Editing a minibinder against a helix-turn-helix regulator

The target is a helix-turn-helix transcriptional regulator from Enterobacteriaceae, or possibly one domain of it: MSLNISEIAIRKKLEAEEISFNQILIDTRMQKAVRFILDHNYHISKVSEQTGMSSVSYFIKIFSNYYGVTPKKFYLYYKNQKSSKHKK

The starting design is a minibinder of 89 residues: NRIKNKELTLLIQKVLKKMAKKVKRQIRKVVPSLNKKEVEEVFIAIYVRVLIKLLPDYQNGAPVPTEEEIQKEIEKTAEEVIQQKKEEQ

Predicted structure:
């Protein structure tokens, strides 16, 4: 059985809207992740939980793709910069 | 305002990629004791610090900075991070 042209077009439109909604979710979760990491001591399972993601490994993959560094490196470079300024 | 951290992140990465050779040359010039891996670590620290400086303003509704403004922030942050690394040697 094959879909007709209008059904194919409708399906493509729904898939595009789902992709757009997923991008909005990713943007929101990544913003929340940054705020949580900067405001608290780093704990990967807690950061993942606060962003509403079901697995820590998935969170790390999405965060790393989004920001270009892992959540751990993001925290460590932030912490190291803060510590270096205070030691002077 | 809807927060588009990805848009700003990609723009920062684009500008930093254009400046990468200049910034890494500056790192090696000011702190010649660093090996290749350490130069890369300083470069990543500059990137992350620029993210930390710029993301909160953008999240609060500030307009997306221009490439020139990002370049100036990278230059300023590079100077700060590199000088701090020199003092740690």
């Amino acid at each position: 059985m094959s879909l007709n042209i209008s059904e194919i077009a409708i399906r493509k439109k729904l898939e595009a809207e789902e992709i757009s909604f997923n991008q909005i979710l990713i943007d929101t979760r990544m913003q929340k992740a940054v705020r949580f990491i900067l405001d608290h001591n780093y704990h990967i399972s807690k950061v993942s939980e606060q962003t509403g993601m079901s697995s820590v490994s998935y969170f790390i993959k999405i965060f790393s793709n989004y920001y270009g560094v892992t959540p751990k490196k993001f925290y460590l470079y932030y912490k190291n910069q803060k510590s270096s300024k205070h030691k002077k | 305002n809807r927060i588009k951290n990805k848009e700003l992140t990609l723009l920062i990465q684009k500008v930093l990629k254009k400046m990468a050779k200049k910034v890494k040359r500056q790192i090696r010039k000011v702190v010649p004791s660093l090996n290749k891996k350490e130069v890369e670590e300083v470069f990543i620290a500059i990137y992350v610090r620029v993210l930390i400086k710029l993301l909160p303003d953008y999240q609060n509704g500030a307009p997306v900075p221009t490439e020139e403004e990002i370049q100036k922030e990278i230059e300023k942050t590079a100077e700060e991070v590199i000088q701090q690394k020199k003092e740690e040697q």

Every verdict on binding comes from a modelled interface, so structures and outcomes alike are computed, not measured.

The binder's first helix sets N5, K6 and T9 against the target stretch from N65 to Y67. Its second helix runs across target V69, F74, Y77 and Y78 and reaches target Q31. Each candidate is made from the best design so far, called the parent sequence, and compared with it. Edits always refer to the binder and carry forward only when the candidate ranks better.

How does Q13I+Y47L compare with the starting design?

Prediction: It ranks far worse. In helix 2, binder Y47 hydrogen-bonds to the backbone of target Y67 and rests on target V69, while binder Q13 in helix 1 only grazes the surface. The candidate cannot be placed reliably. Leucine's lack of a hydroxyl is a plausible cause, but the edits are not separated.

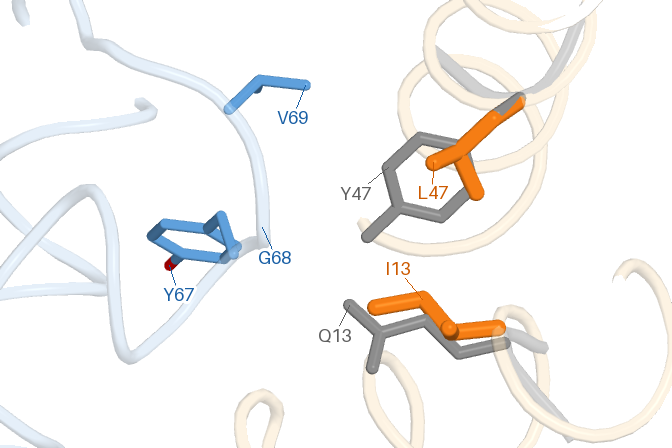
Y47L and Q13I laid onto the earlier pose near target Y67, G68 and V69, with old side chains gray, new ones orange and target residues blue. These views use one predicted model apiece and draw its polar contacts as dashes; the text follows the consensus of the predictions, so the two can differ.

What follows from Y47E+E87D?

Prediction: The pair underperforms badly in silico, with no dependable pose. Binder E87 in helix 3 has no stable contact to lose, so suspicion again falls on position 47, where a shorter, charged side chain replaces the ring lying against the target's loop.

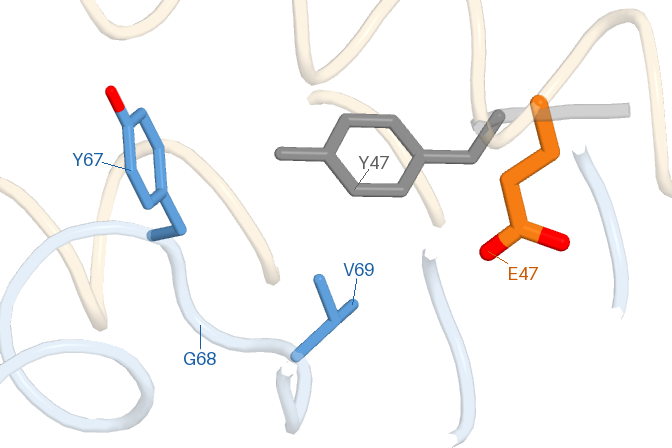
Y47E beside target Y67, G68 and V69.

What does Q59M do in helix 2?

Prediction: It ranks far better and becomes the parent sequence. Glutamine leans on target Q31, whereas methionine lies against target V34 and R35. Its flexible, nonpolar chain probably suits the valine and the arginine's hydrocarbon stem. The pose also shifts: binder K4 gains a salt bridge to target D27 and binder I52 reaches target Q81, while binder I44, Y47 and V48 give up some packing.

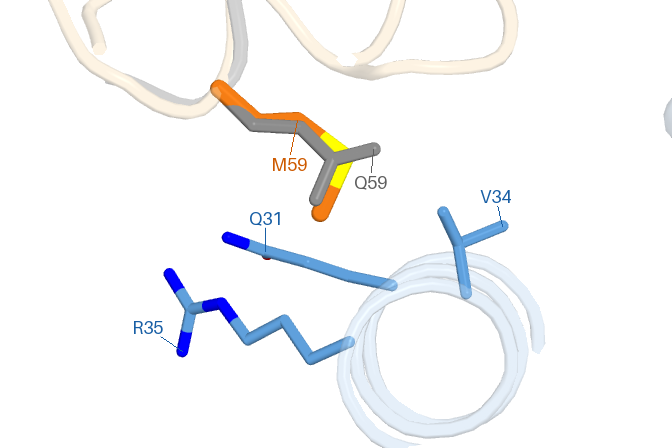
Q59M near target Q31, V34 and R35, with the old binder laid onto the new pose.

How does A45V fare, also in helix 2?

Prediction: This edit is predicted to weaken binding. Alanine and valine both touch target Y77, but elsewhere binder I52 leaves target Q81, and binder R2 replaces K4 as the partner of target D27. The branched side chain may nudge the helix from its seat.

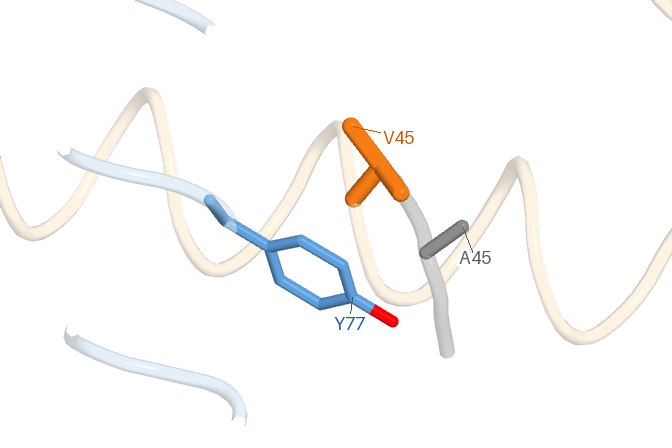
A45V against target Y77.

Where does R49Y+L51H rank?

Prediction: Far worse than the parent sequence. In helix 2, binder R49 contacts target Y77 and binder L51 contacts target F74; after the edits, no trustworthy pose emerges. A polar histidine may be a poor partner for the phenylalanine, though either edit could contribute.

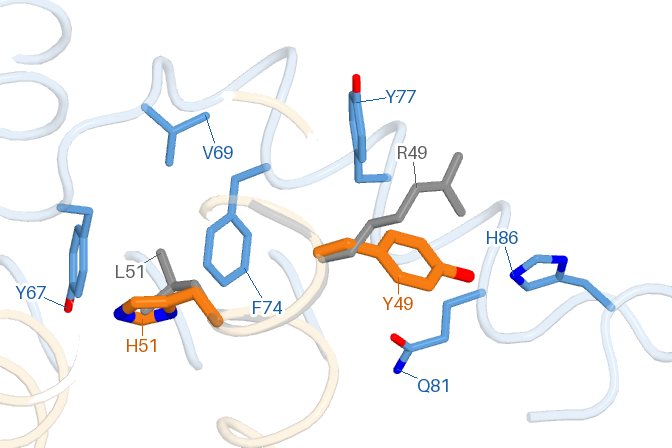
R49Y and L51H laid onto the earlier pose, with target Y67, V69, F74, Y77, Q81 and H86.

What is the effect of K53G+L55E?

Prediction: Binding is predicted to weaken sharply, and the binder's placement becomes uncertain. Binder L55 nestles among target V34, Y67 and F74, while binder K53 only brushes target Q81. Burying glutamate in that nonpolar patch is probably costly, and glycine may also loosen helix 2.

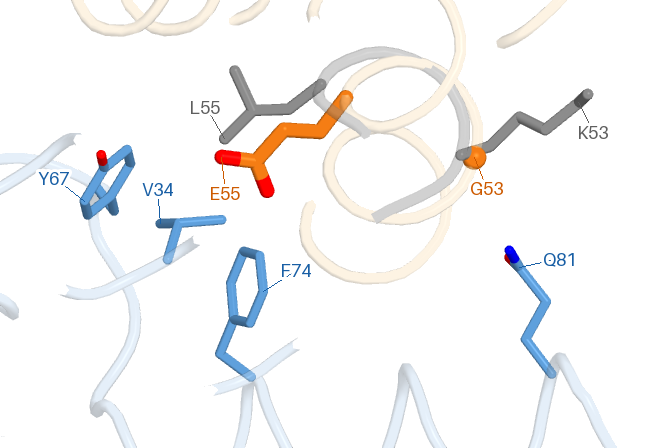
L55E and K53G laid onto the earlier pose, with target V34, Y67, F74 and Q81.

What happens with I52F?

Prediction: It underperforms by a wide margin in silico. The isoleucine, on helix 2, is surrounded by target F74, Y77, Y78 and Q81, and phenylalanine yields no reliable pose. Both are hydrophobic, so size or shape is the likely problem.

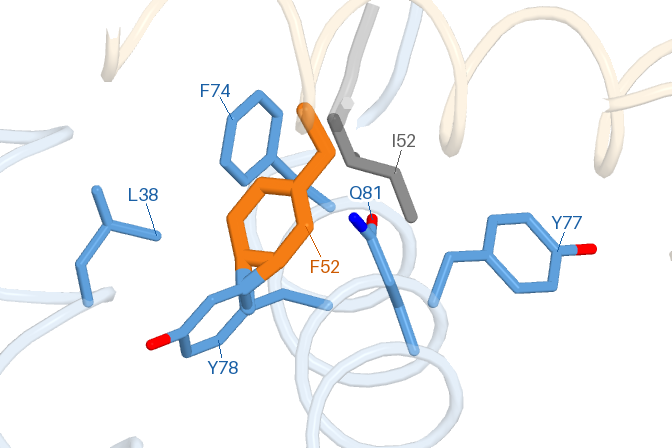
I52F among target L38, F74, Y77, Y78 and Q81.

How does N5M+R49M compare?

Prediction: It ranks worse. Binder N5 in helix 1 hydrogen-bonds to target Y67; methionine forfeits that bond and lies against target Q31 and Y66. Binder position 49 moves from target Y77 to Q81. The lost hydrogen bond may outweigh the new packing, but neither edit is isolated.

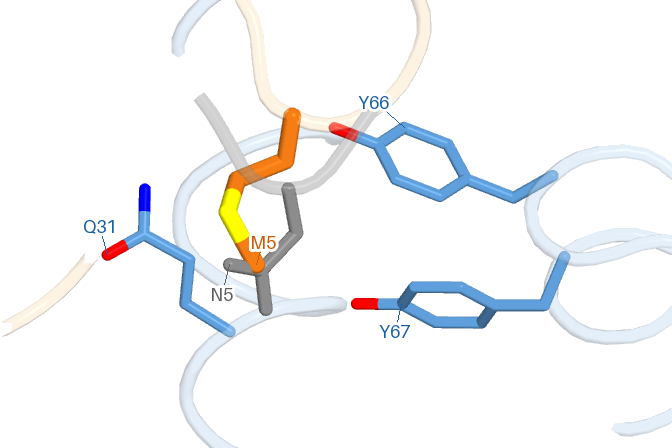
N5M near target Q31, Y66 and Y67.

What does K6M do in helix 1?

Prediction: It is predicted to weaken binding greatly. The lysine side chain donates hydrogen bonds to the backbone of target N65 and Y66. Methionine loses these, keeping only the packing and its own backbone bond to target Y66. A positive group probably suits this spot, where a target helix ends and exposes its carbonyl oxygens.

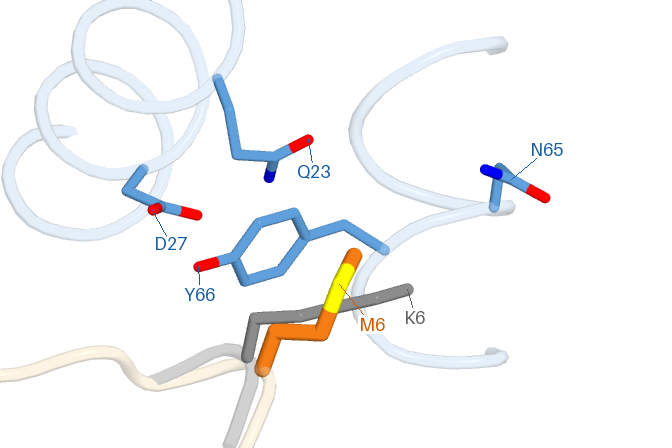
K6M with target Q23, D27, N65 and Y66.

How does V64A+Q84E fare?

Prediction: The candidate ranks far worse. Neither binder position, 64 in a loop or 84 in helix 3, holds a lasting target contact before or after. Binder L51 gains a contact with target Y67, but the contacts do not explain the drop.

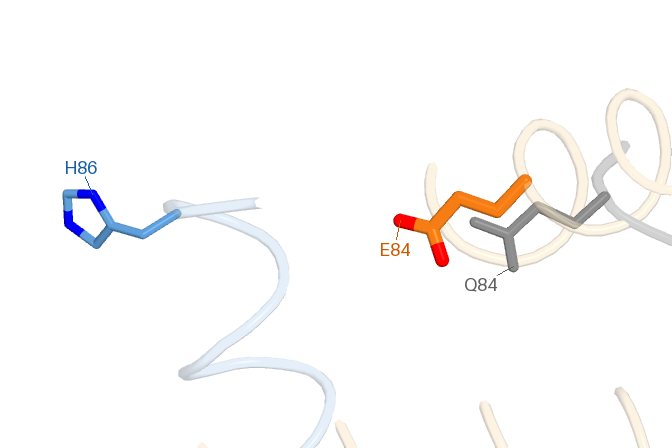
Q84E and target H86.

What comes of K6R+A45V?

Prediction: It underperforms in silico. Arginine stays against target Y66 but lacks lysine's side-chain hydrogen bonds, and valine still touches target Y77. A45V alone also ranks worse, so no clear cost can be assigned to K6R. The milder outcome than with K6M suggests that keeping the charge helps.

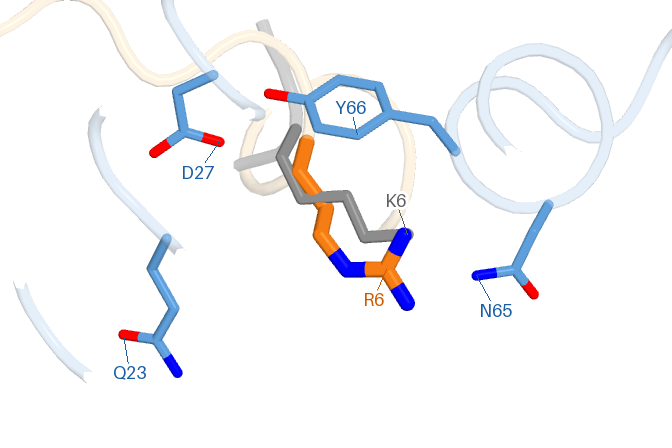
K6R with target Q23, D27, N65 and Y66.

Where does K4T+K76Q rank?

Prediction: It ranks better, and both edits join the parent sequence. In the loop before helix 1, threonine stays against target D27 without lysine's salt bridge, so that bridge appears dispensable. Binder position 76 in helix 3 has no stable contact in either form. The contacts leave the gain unexplained, and neither edit can take sole credit.

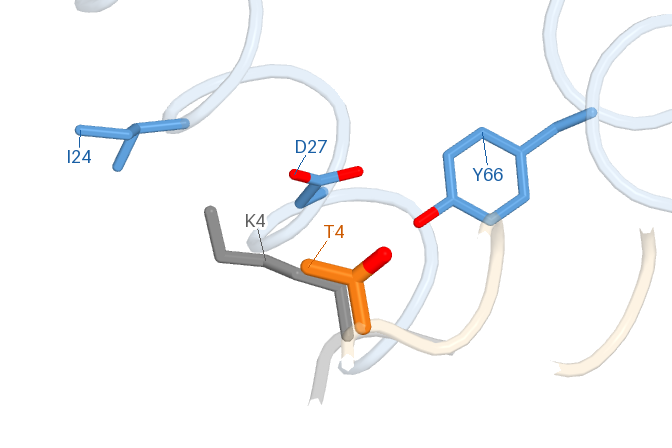
K4T near target I24, D27 and Y66.

What is the effect of L51R?

Prediction: Binding is predicted to weaken severely. Leucine rests on target F74, and with arginine the binder finds no convincing placement. Together with the earlier candidate containing L51H, this suggests that the position needs a nonpolar side chain.

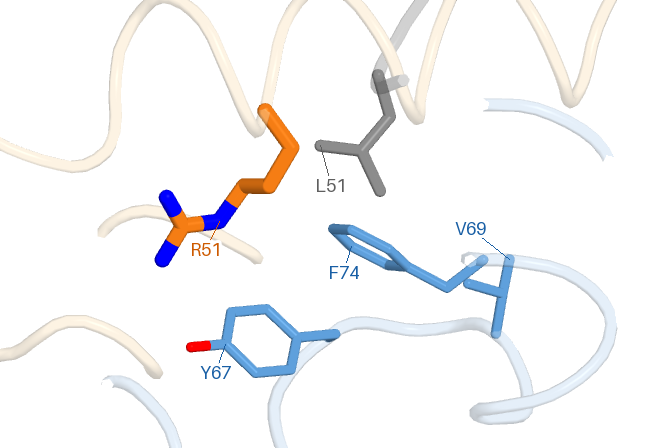
L51R beside target Y67, V69 and F74.

What happens with I3M+R49K?

Prediction: The ranking is essentially unchanged, so the parent sequence stays. Binder position 3, in a loop, makes no persistent contact either way. At binder position 49, lysine keeps arginine's charge and its contact with target Y77.

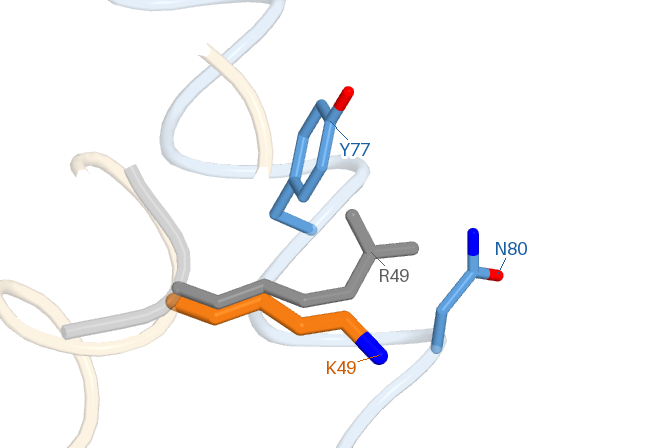
R49K with target Y77 and N80.

And what about R49E?

Prediction: It ranks about level and is not carried forward. Glutamate lies against target Y77 as arginine does. Since reversing the charge makes little difference, this contact probably does not depend on it.

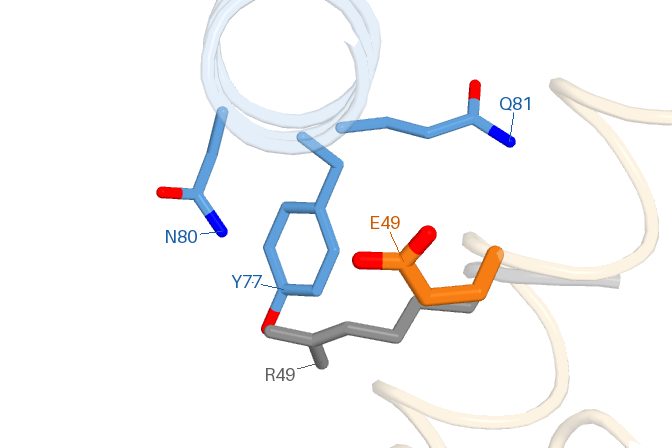
R49E with target Y77, N80 and Q81.

How does I44E+R49N fare?

Prediction: It outperforms the parent sequence in silico and replaces it. Binder I44 in helix 2 has no steady partner, whereas glutamate there forms a salt bridge with target K73. Asparagine at binder position 49 keeps the contact with target Y77. The new charge pair is a plausible explanation, although I44E is not tested alone.

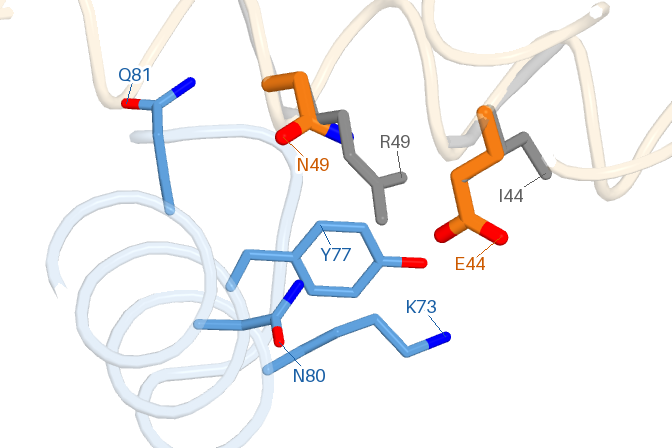
R49N and I44E with target K73, Y77, N80 and Q81.

What follows from N49A+L55T?

Prediction: The pair ranks far worse. Threonine loses leucine's hold on target V34, Y67 and F74, and alanine leaves target Y77, only skimming target Q81. The pose shifts, bringing binder Q13 and E44 new hydrogen bonds but parting binder T4 and N5 from target D27 and Y67. Threonine is probably too short and polar for the patch, though N49A may contribute.

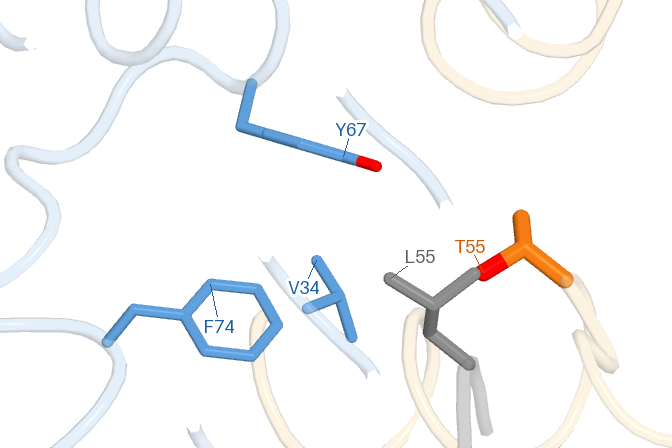
L55T near target V34, Y67 and F74.

The best design overall carries K4T+I44E+R49N+Q59M+K76Q, ranks far better than the start and has a confidently predicted interface: NRITNKELTLLIQKVLKKMAKKVKRQIRKVVPSLNKKEVEEVFEAIYVNVLIKLLPDYMNGAPVPTEEEIQKEIEQTAEEVIQQKKEEQ

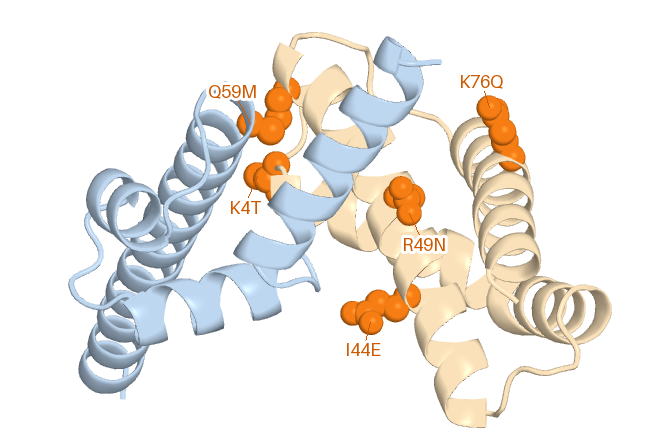
The whole final complex, with the target pale blue, the binder pale orange and side chains that differ from the start as orange spheres.

Against this target, the predictions favor a nonpolar face on binder helix 2: leucine at 51 against target F74, isoleucine at 52 among target F74, Y77 and Y78, and leucine at 55 against target V34, Y67 and F74. Methionine at 59, the clearest single gain, extends that face over target V34 and R35.

Around this core they favor well-placed polar groups: binder K6 and Y47 bonding to the target backbone, and probably binder N5 bonding to target Y67 and binder E44 pairing with target K73. Binder position 45 does better with alanine than valine, position 49 accepts either charge, and position 4 needs no salt bridge. The predictions argue against polar or charged side chains at binder positions 51 and 55, a bulky ring at 52, and removing the positive charge at 6 or the tyrosine at 47.